Designing a minibinder against Thf1

The target is the Thf1 protein of Gloeothece citriformis.

Target sequence: MDKVRTVSDSKRDFYTKHTRPINSVYRRVVEELMVEMHLLSVNSDFQYDPVYALGVVTSFQRFMQGYRPDADKESIFNALCQSVGGDPQQYRQDAERMIESAKQLSAQQLLFNLESASDSSSGENQILQTLIGIANAPKYKYTRLFAIGIYTILAETDPEMLKNTEKREEVVKQIAKVLHLPEEKMQKDLDLYRSNLEKMDQLLTVIEEALQADRKKREQQKIMDN

Starting binder: MSLIEKARQIVEIRKYLKENGDLDKELDKELFKLFLKVLKKFLFEYKDLYSDEEIDEMYSLFGEFLFDN

Structure prediction before any mutation:
């Protein structure tokens, strides 16, 4: 092993695998994710887990949801994962498993079982197996993408709780405590994520309204031209 | 002042405030609302008057509101 891979190496690998142009706002999204995933891939303290995978998949899905054509969106995701040595199908499958596991769990059950924190308390739930393993590990590298994975799980178990800032911050505090994660950084990362999601949702609303206005003009012009 | 120039100025003001530690969450929301008003006017009324490069610049300026902390 002669040299640690650089961000430039990952960018080169990405653009070798996805050669079509990427629209400017979405190129920013892709490159931000790529840099973050690259820096983790070369950090010896980092270990992939399914909650991290959910964070990656969710971040990509939410910020790329307006991207067309869908075939390019799929190609971009594949190239993104491959550029850092990951398997895009593993990311997708792990994310799906986390979502399905979340549907079987309430936020109260999640917190109760984490605070009990023994290997025997996880049962068959893959979220609990993953998180209890992290809680018991001698070290675990916190990532922003892991926090987004946790947030996505909470959104599946109790979406009404996430609307209440005080309840949301308390649940995140409890999870950070049990998992030995930096709470202040985790809360800040999730606040930024929520803020960026709101901005993206507002952009997509404006774009859709503009497209509908164009369709109405074209329908009116057809009627008048008759 | 053109809609592109207005959008550039909003992003420049935001960048200045952030660099000076004067950009709190509420002010950032107000700047973004203003940017969206300009963007909406651009897309609804004036899109056909701008080049592909100017349209791409408008979306790039939106990108400055993302991922910058």
């Amino acid at each position: 092993m002669d040299k640690v891979r650089t961000v430039s190496d990952s960018k080169r690998d990405f653009y070798t695998k996805h050669t079509r142009p990427i629209n400017s706002v979405y190129r920013r999204v892709v490159e931000e994710l790529m840099v973050e995933m690259h820096l983790l891939s070369v950090n010896s303290d980092f270990q992939y887990d399914p909650v991290y995978a959910l964070g990656v998949v969710t971040s990509f899905q939410r910020f790329m949801q307006g991207y067309r054509p869908d075939a390019d969106k799929e190609s971009i995701f594949n190239a993104l994962c491959q550029s850092v040595g990951g398997d895009p199908q593993q990311y997708r499958q792990d994310a799906e498993r986390m979502i399905e596991s979340a549907k079987q769990l309430s936020a109260q059950q999640l917190l109760f079982n984490l605070e009990s924190a023994s290997d025997s308390s996880s049962g068959e739930n893959q979220i609990l197996q993953t998180l209890i393993g992290i809680a018991n590990a001698p070290k675990y590298k916190y990532t922003r993408l892991f926090a987004i994975g946790i947030y996505t799980i909470l959104a599946e178990t109790d979406p009404e709780m996430l609307k209440n800032t005080e309840k949301r911050e308390e649940v995140v505090k409890q999870i950070a405590k049990v998992l030995h994660l930096p709470e202040e950084k985790m809360q800040k990362d999730l606040d930024l994520y929520r803020s960026n999601l709101e901005k993206m949702d507002q952009l997509l609303t404006v774009i859709e309204e503009a497209l509908q206005a164009d369709r109405k003009k074209r329908e009116q012009q057809k009627i008048m031209d008759n | 002042m053109s809609l592109i120039e207005k959008a550039r100025q909003i992003v420049e003001i935001r960048k200045y405030l952030k660099e000076n530690g004067d950009l709190d969450k509420e002010l950032d929301k107000e700047l973004f609302k203003l940017f969206l008003k300009v963007l909406k006017k651009f897309l609804f009324e004036y899109k056909d008057l701008y080049s592909d490069e100017e349209i791409d610049e408008m979306y790039s300026l939106f990108g400055e509101f993302l991922f910058d902390n």

Every structure here, and every gain, loss or lack of change, is computed rather than measured.

Variant 1 applies F32Y, F44L, G63Q and F65N to the starting design, the first baseline. Binder Phe32 touches target Lys199 and Gln202, and binder Phe44 touches target Glu209 and Ala210. The backbones of binder Gly63 and Phe65 hydrogen-bond to target Arg28 and Lys199, respectively. How do these swaps fare?

Result: They are predicted to be very harmful. Leu44 keeps only target Ala210, and although Tyr32 and Gln63 hydrogen-bond to the target's backbone, the design suffers overall. No single swap can be blamed.

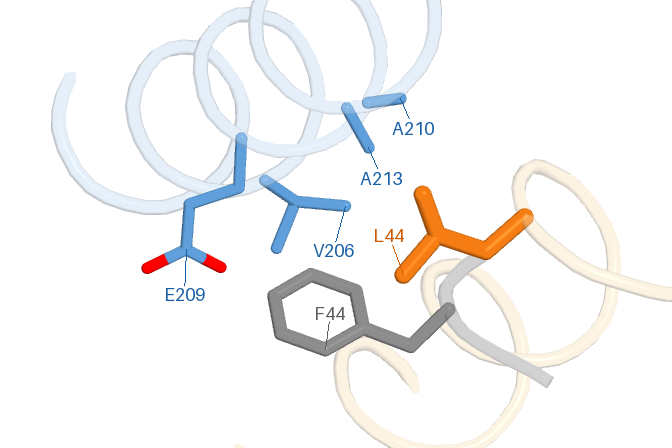
F44L near target Glu209 and Ala210, with the old side chain gray, the new one orange and target residues blue. In every panel, a dashed line is a polar contact in that particular model; the text goes by what most predictions agree on, which may be fewer bonds.

Variant 2 makes F44I in helix 2 and G63N in helix 3. What follows from replacing the ring against target Glu209 and Ala210 and the glycine beside target Arg28?

Result: The pair is predicted to be very helpful and enters the baseline. Ile44 meets target Ala210 and Ala213, while Asn63 rests against target Arg28. Binder Leu36 and Leu39 now reach target Val206, suggesting that helix 2 seats better, though neither swap is tested alone.

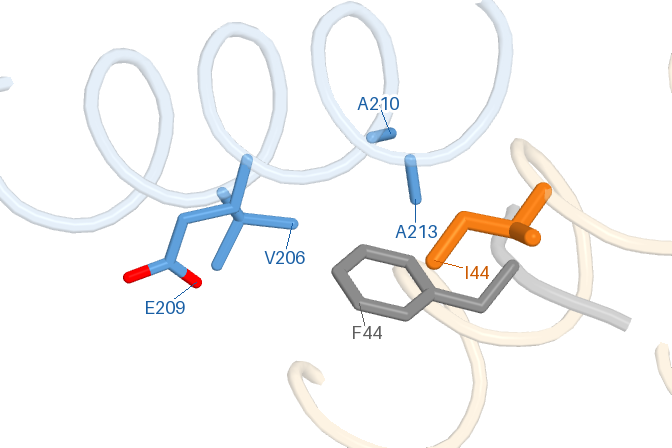
F44I with target Val206, Glu209, Ala210 and Ala213.

Variant 3 combines L36I, K40L and N63W. Leu36 touches target Gln202 and Val206, Lys40 forms a salt bridge with target Glu209, and Asn63 meets target Arg28. What happens?

Result: This is predicted to be very harmful. Trp63 spreads across target Val25, Arg28, Val29 and Met200, but the Glu209 bridge disappears and binder Leu39 and Leu43 lose contacts. Poorer seating of helix 2 may outweigh the added surface.

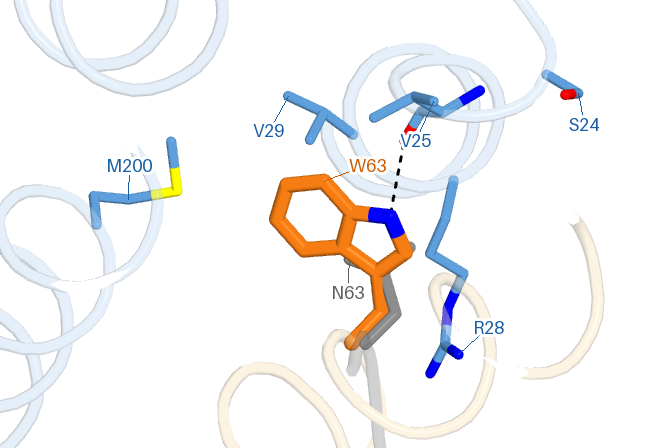
N63W among target Val25, Arg28, Val29 and Met200.

Variant 4 trims two side chains: I44V, against target Ala210 and Ala213, and Y59F, against target Val25. Does it matter?

Result: The trimming is predicted to be harmless, and the baseline stays. Both residues keep those partners, suggesting that valine's branched shape can stand in for isoleucine and that the tyrosine hydroxyl is dispensable.

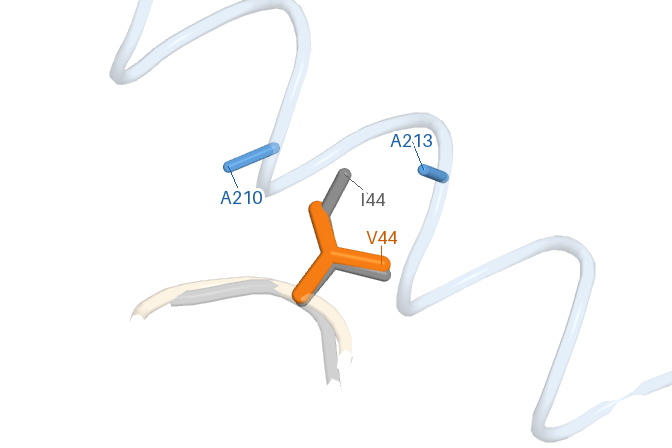
I44V beside target Ala210 and Ala213.

Variant 5 makes L39V and E45R in helix 2. Leu39 lies against target Val206, while Glu45 only grazes target Lys217. What is the effect?

Result: The swaps are predicted to be very harmful. Val39 scarcely reaches target Leu203 and Val206, Arg45 finds no lasting partner, and binder Glu64 loses its bridge to target Arg28. Valine may be too short for this hydrophobic patch.

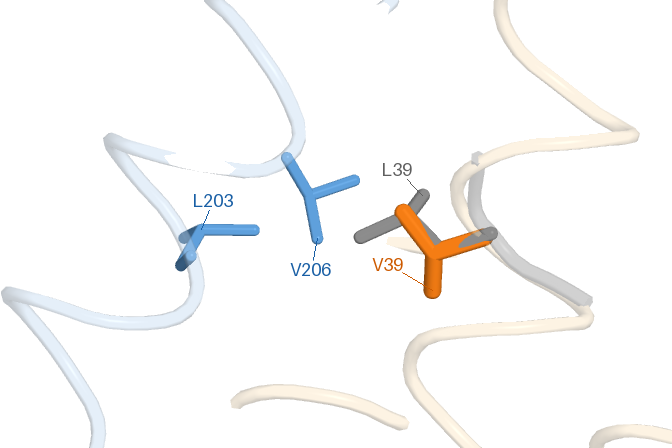
L39V beside target Leu203 and Val206.

Variant 6 carries L36I, L43M and N69M. Leu36 contacts target Gln202 and Val206, Leu43 target Ile207 and Ala210, and the terminal Asn69 target Leu192. How does it compare?

Result: It is predicted to be harmful. Ile36 loses target Val206, Met43 shifts onto that valine from its former partners, and Met69 stays on target Leu192. Side-chain shape probably matters along helix 2, beyond hydrophobicity alone.

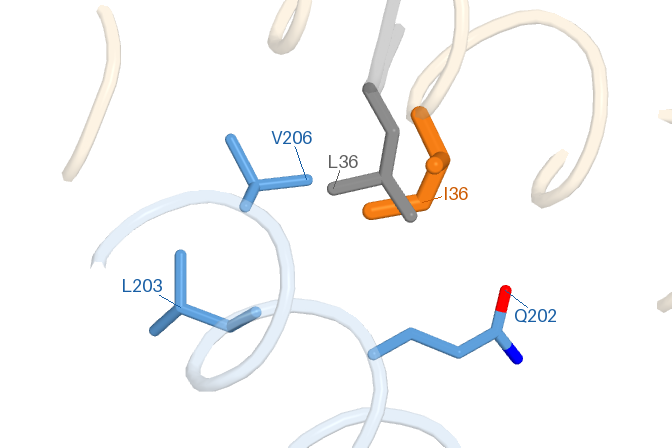
L36I with target Gln202, Leu203 and Val206.

Variant 7 introduces E30I and K33Q in helix 2 and S60E in helix 3. None of the old residues steadily touches the target. What changes?

Result: The trio is predicted to be helpful and is carried forward. Gln33 hydrogen-bonds to target Gln202, Glu60 brushes target Arg28, and Ile30 remains unengaged. Pairing two amides plausibly contributes, though its effect is not isolated.

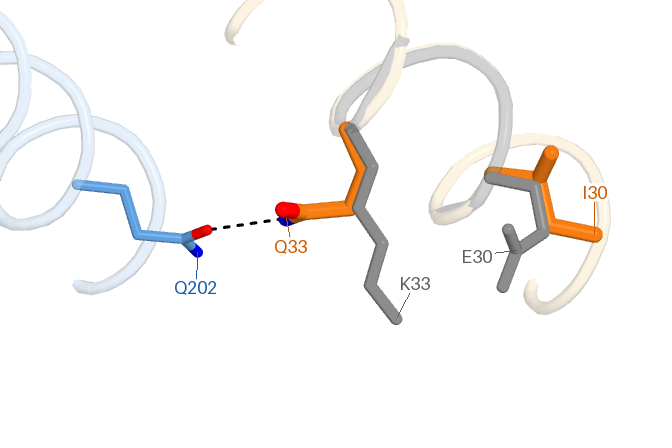
K33Q and E30I with target Gln202.

Variant 8 makes E19D in helix 1, Y46A in helix 2 and S51T in a loop, all at positions lacking steady target contact. How does the design respond?

Result: These are predicted to be harmless but are not kept. The replacements also stay off the target, which probably explains the similar outcome.

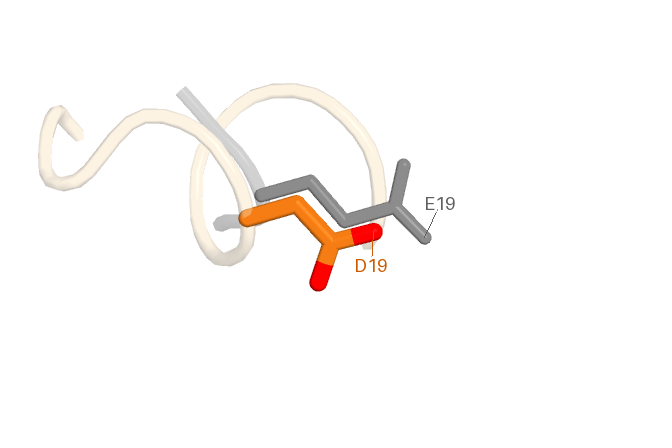
E19D, with no target residue near enough to draw.

Variant 9 combines D28N, L61K, E64Q and N69Q. Asp28 and Glu64 form salt bridges with target Lys199 and Arg28, respectively, Leu61 has no steady partner, and Asn69 touches target Leu192. What is the outcome?

Result: The combination is predicted to be very harmful. Gln69 hydrogen-bonds to target Arg28 and Glu32, but both bridges vanish. Removing negative charge opposite these basic residues is a possible cause.

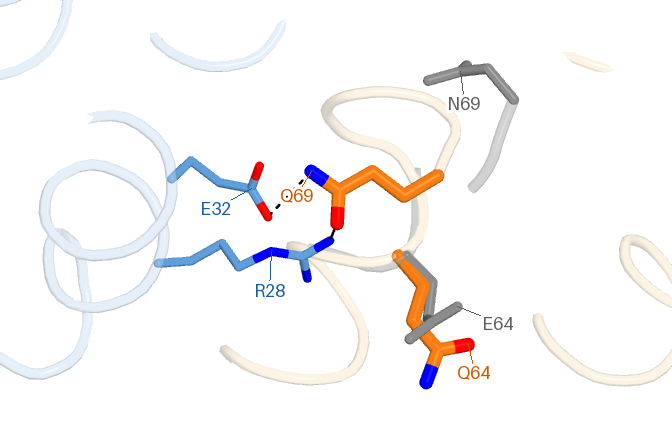
N69Q and E64Q with target Arg28 and Glu32, the old binder overlaid on the new pose.

Variant 10 tries Q33K, L36I and N63G. Gln33 bonds to target Gln202, Leu36 touches target Gln202 and Val206, and Asn63 lies on target Arg28. Which way does it go?

Result: The set is predicted to be harmful. Lys33 loses the hydrogen bond, Ile36 only skims its partners, and Gly63 holds target Arg28 through its backbone. Binder Leu39 and Leu43 also lose contacts, suggesting a looser helix 2.

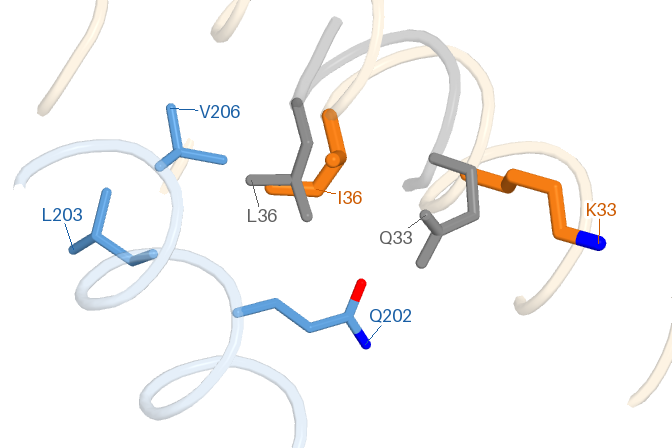
L36I and Q33K near target Gln202, Leu203 and Val206.

Variant 11 alters helix 3 with Y59S, E60W and E64F. Tyr59 covers target Val25, Glu60 grazes target Arg28, and Glu64 pairs with that arginine's charge. What follows?

Result: Together they are predicted to be very harmful. All three replacements make only glancing contact. Serine is probably too small to cover the valine, and the new rings apparently offer little in return.

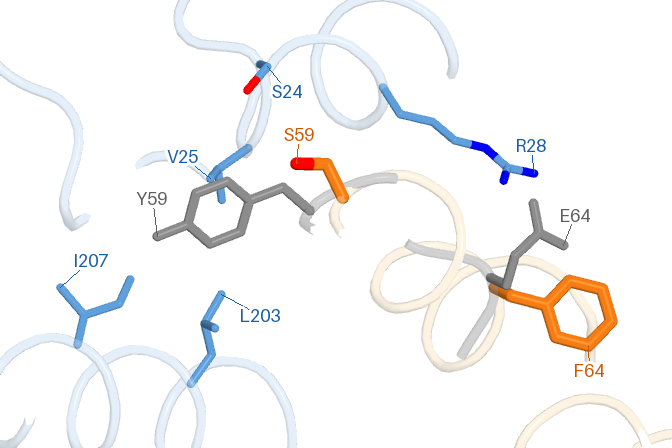
Y59S and E64F with target Ser24, Val25 and Arg28.

Variant 12 makes K40L, S51T and L61K. Of the old residues, only Lys40 engages the target, lying against its Val206 and bridging to its Glu209. How does this fare?

Result: It is predicted to be harmful. Leu40 touches target Val206, Glu209 and Ala210 but cannot form a salt bridge. Both variants containing K40L fall behind, suggesting that lysine's hydrocarbon stem and charged tip suit this spot.

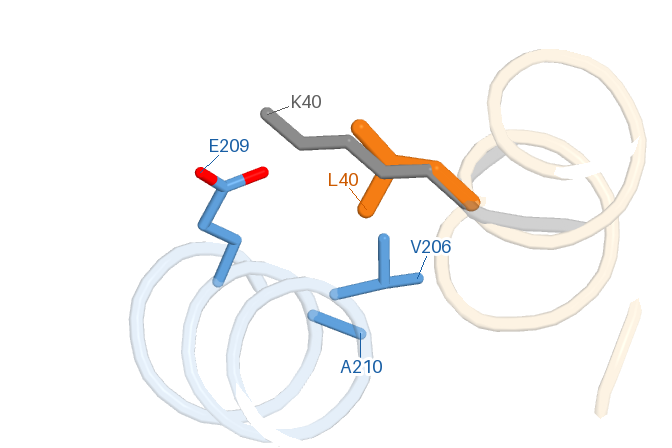
K40L beside target Val206, Glu209 and Ala210.

Variant 13 carries F32A, D56E and F67E. Phe32 lies on target Lys199 and Gln202, Asp56 hydrogen-bonds to target Ser24, and Phe67 contacts target Arg28, Val29 and Glu32. What happens?

Result: The swaps are predicted to be very harmful. The binder cannot be placed reliably, so its new contacts are unknown. Losing two aromatic anchors is a plausible cause.

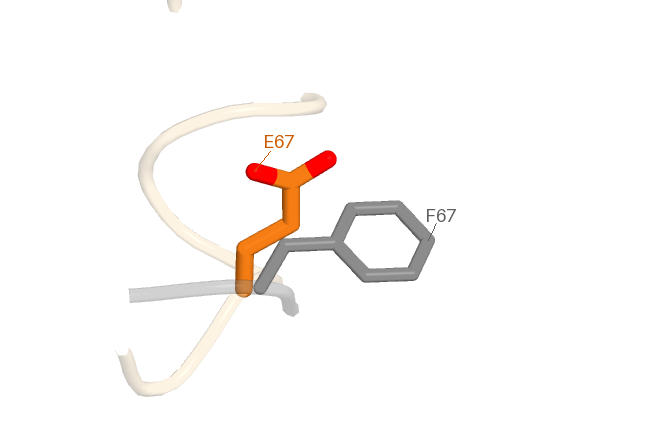
F67E, with the old binder overlaid on the new pose and no target residue near enough to draw.

Variant 14 pairs D48Q with N63E. Asp48 just reaches target Arg218, and Asn63 rests on target Arg28. What does relocating a negative charge do?

Result: The move is predicted to be very harmful. Glu63 stays on target Arg28 and bonds to its backbone without forming a salt bridge, while Gln48 has no steady partner. Binder Leu36 and Leu66 lose contacts. Every variant with a residue larger than asparagine at position 63 fares badly, hinting at limited room, though other swaps always come along.

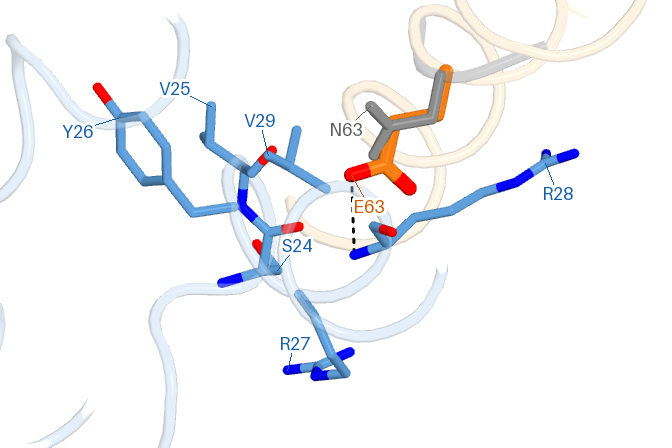
N63E beside target Ser24 through Val29.

Variant 15 makes A7G, D24S, L49K and N69Q. Only Asn69 has a steady partner, target Leu192. What is the effect?

Result: All four together are predicted to be harmless, and the baseline stands. Gln69 keeps that contact and the others stay unengaged, so these positions appear tolerant.

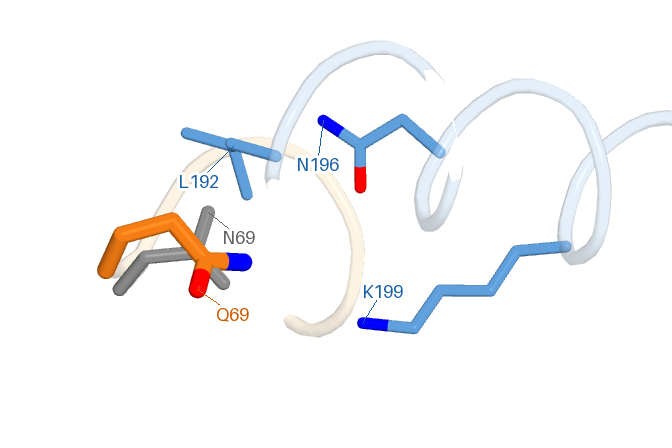
N69Q with target Leu192, Asn196 and Lys199.

Variant 16 combines K18R, Y46A, L49K and E64Q. The first three positions lack steady target contact, while Glu64 bridges to target Arg28. How does it compare?

Result: It is predicted to be slightly helpful and becomes the baseline. Gln64 only brushes target Arg28, but binder Asp68 takes over the bridge and binder Asn63 bonds to the backbone of target Val25. These may compensate, though the contacts do not clearly explain the small gain.

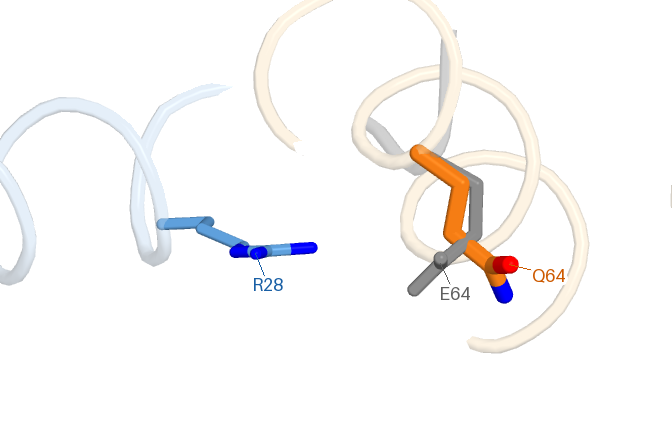
E64Q beside target Arg28.

Variant 16 is the best design overall, carrying K18R, E30I, K33Q, F44I, Y46A, L49K, S60E, G63N and E64Q. It is predicted to be far better than the start, with a confidently modelled interface.

Final binder: MSLIEKARQIVEIRKYLRENGDLDKELDKILFQLFLKVLKKFLIEAKDKYSDEEIDEMYELFNQFLFDN

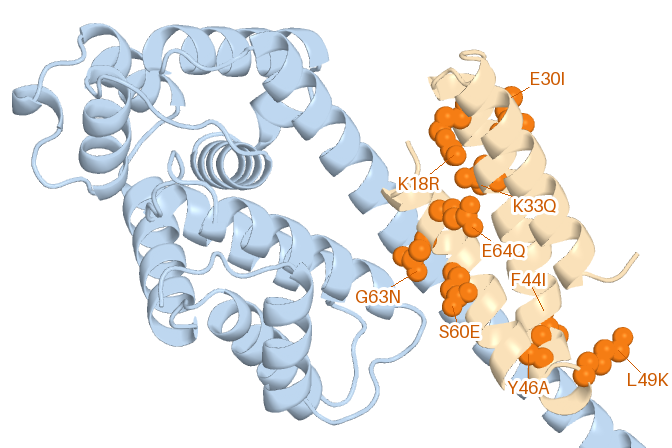
The final complex, with the target pale blue, the binder pale orange and side chains changed from the start as orange spheres.

Against Thf1, the predictions favor a hydrophobic face on binder helix 2: leucines at 36, 39 and 43 over target Val206, Ile207 and Ala210, and isoleucine or valine at 44 against target Ala210 and Ala213. Polar pairs flank it, joining binder Asp28, Gln33 and Lys40 to target Lys199, Gln202 and Glu209, respectively. Binder Phe32, Phe62 and Leu66 gather around target Lys199, although the last two are never varied.

On helix 3, they favor an aromatic ring at 59 over target Val25, asparagine at 63, phenylalanine at 67 against target Val29, and an acidic partner nearby for target Arg28. Because the swaps come in groups, individual preferences remain inferences. The predictions argue against reshaping the helix 2 leucines, neutralizing binder Lys40, enlarging residue 63, or removing the rings at 32, 59 and 67.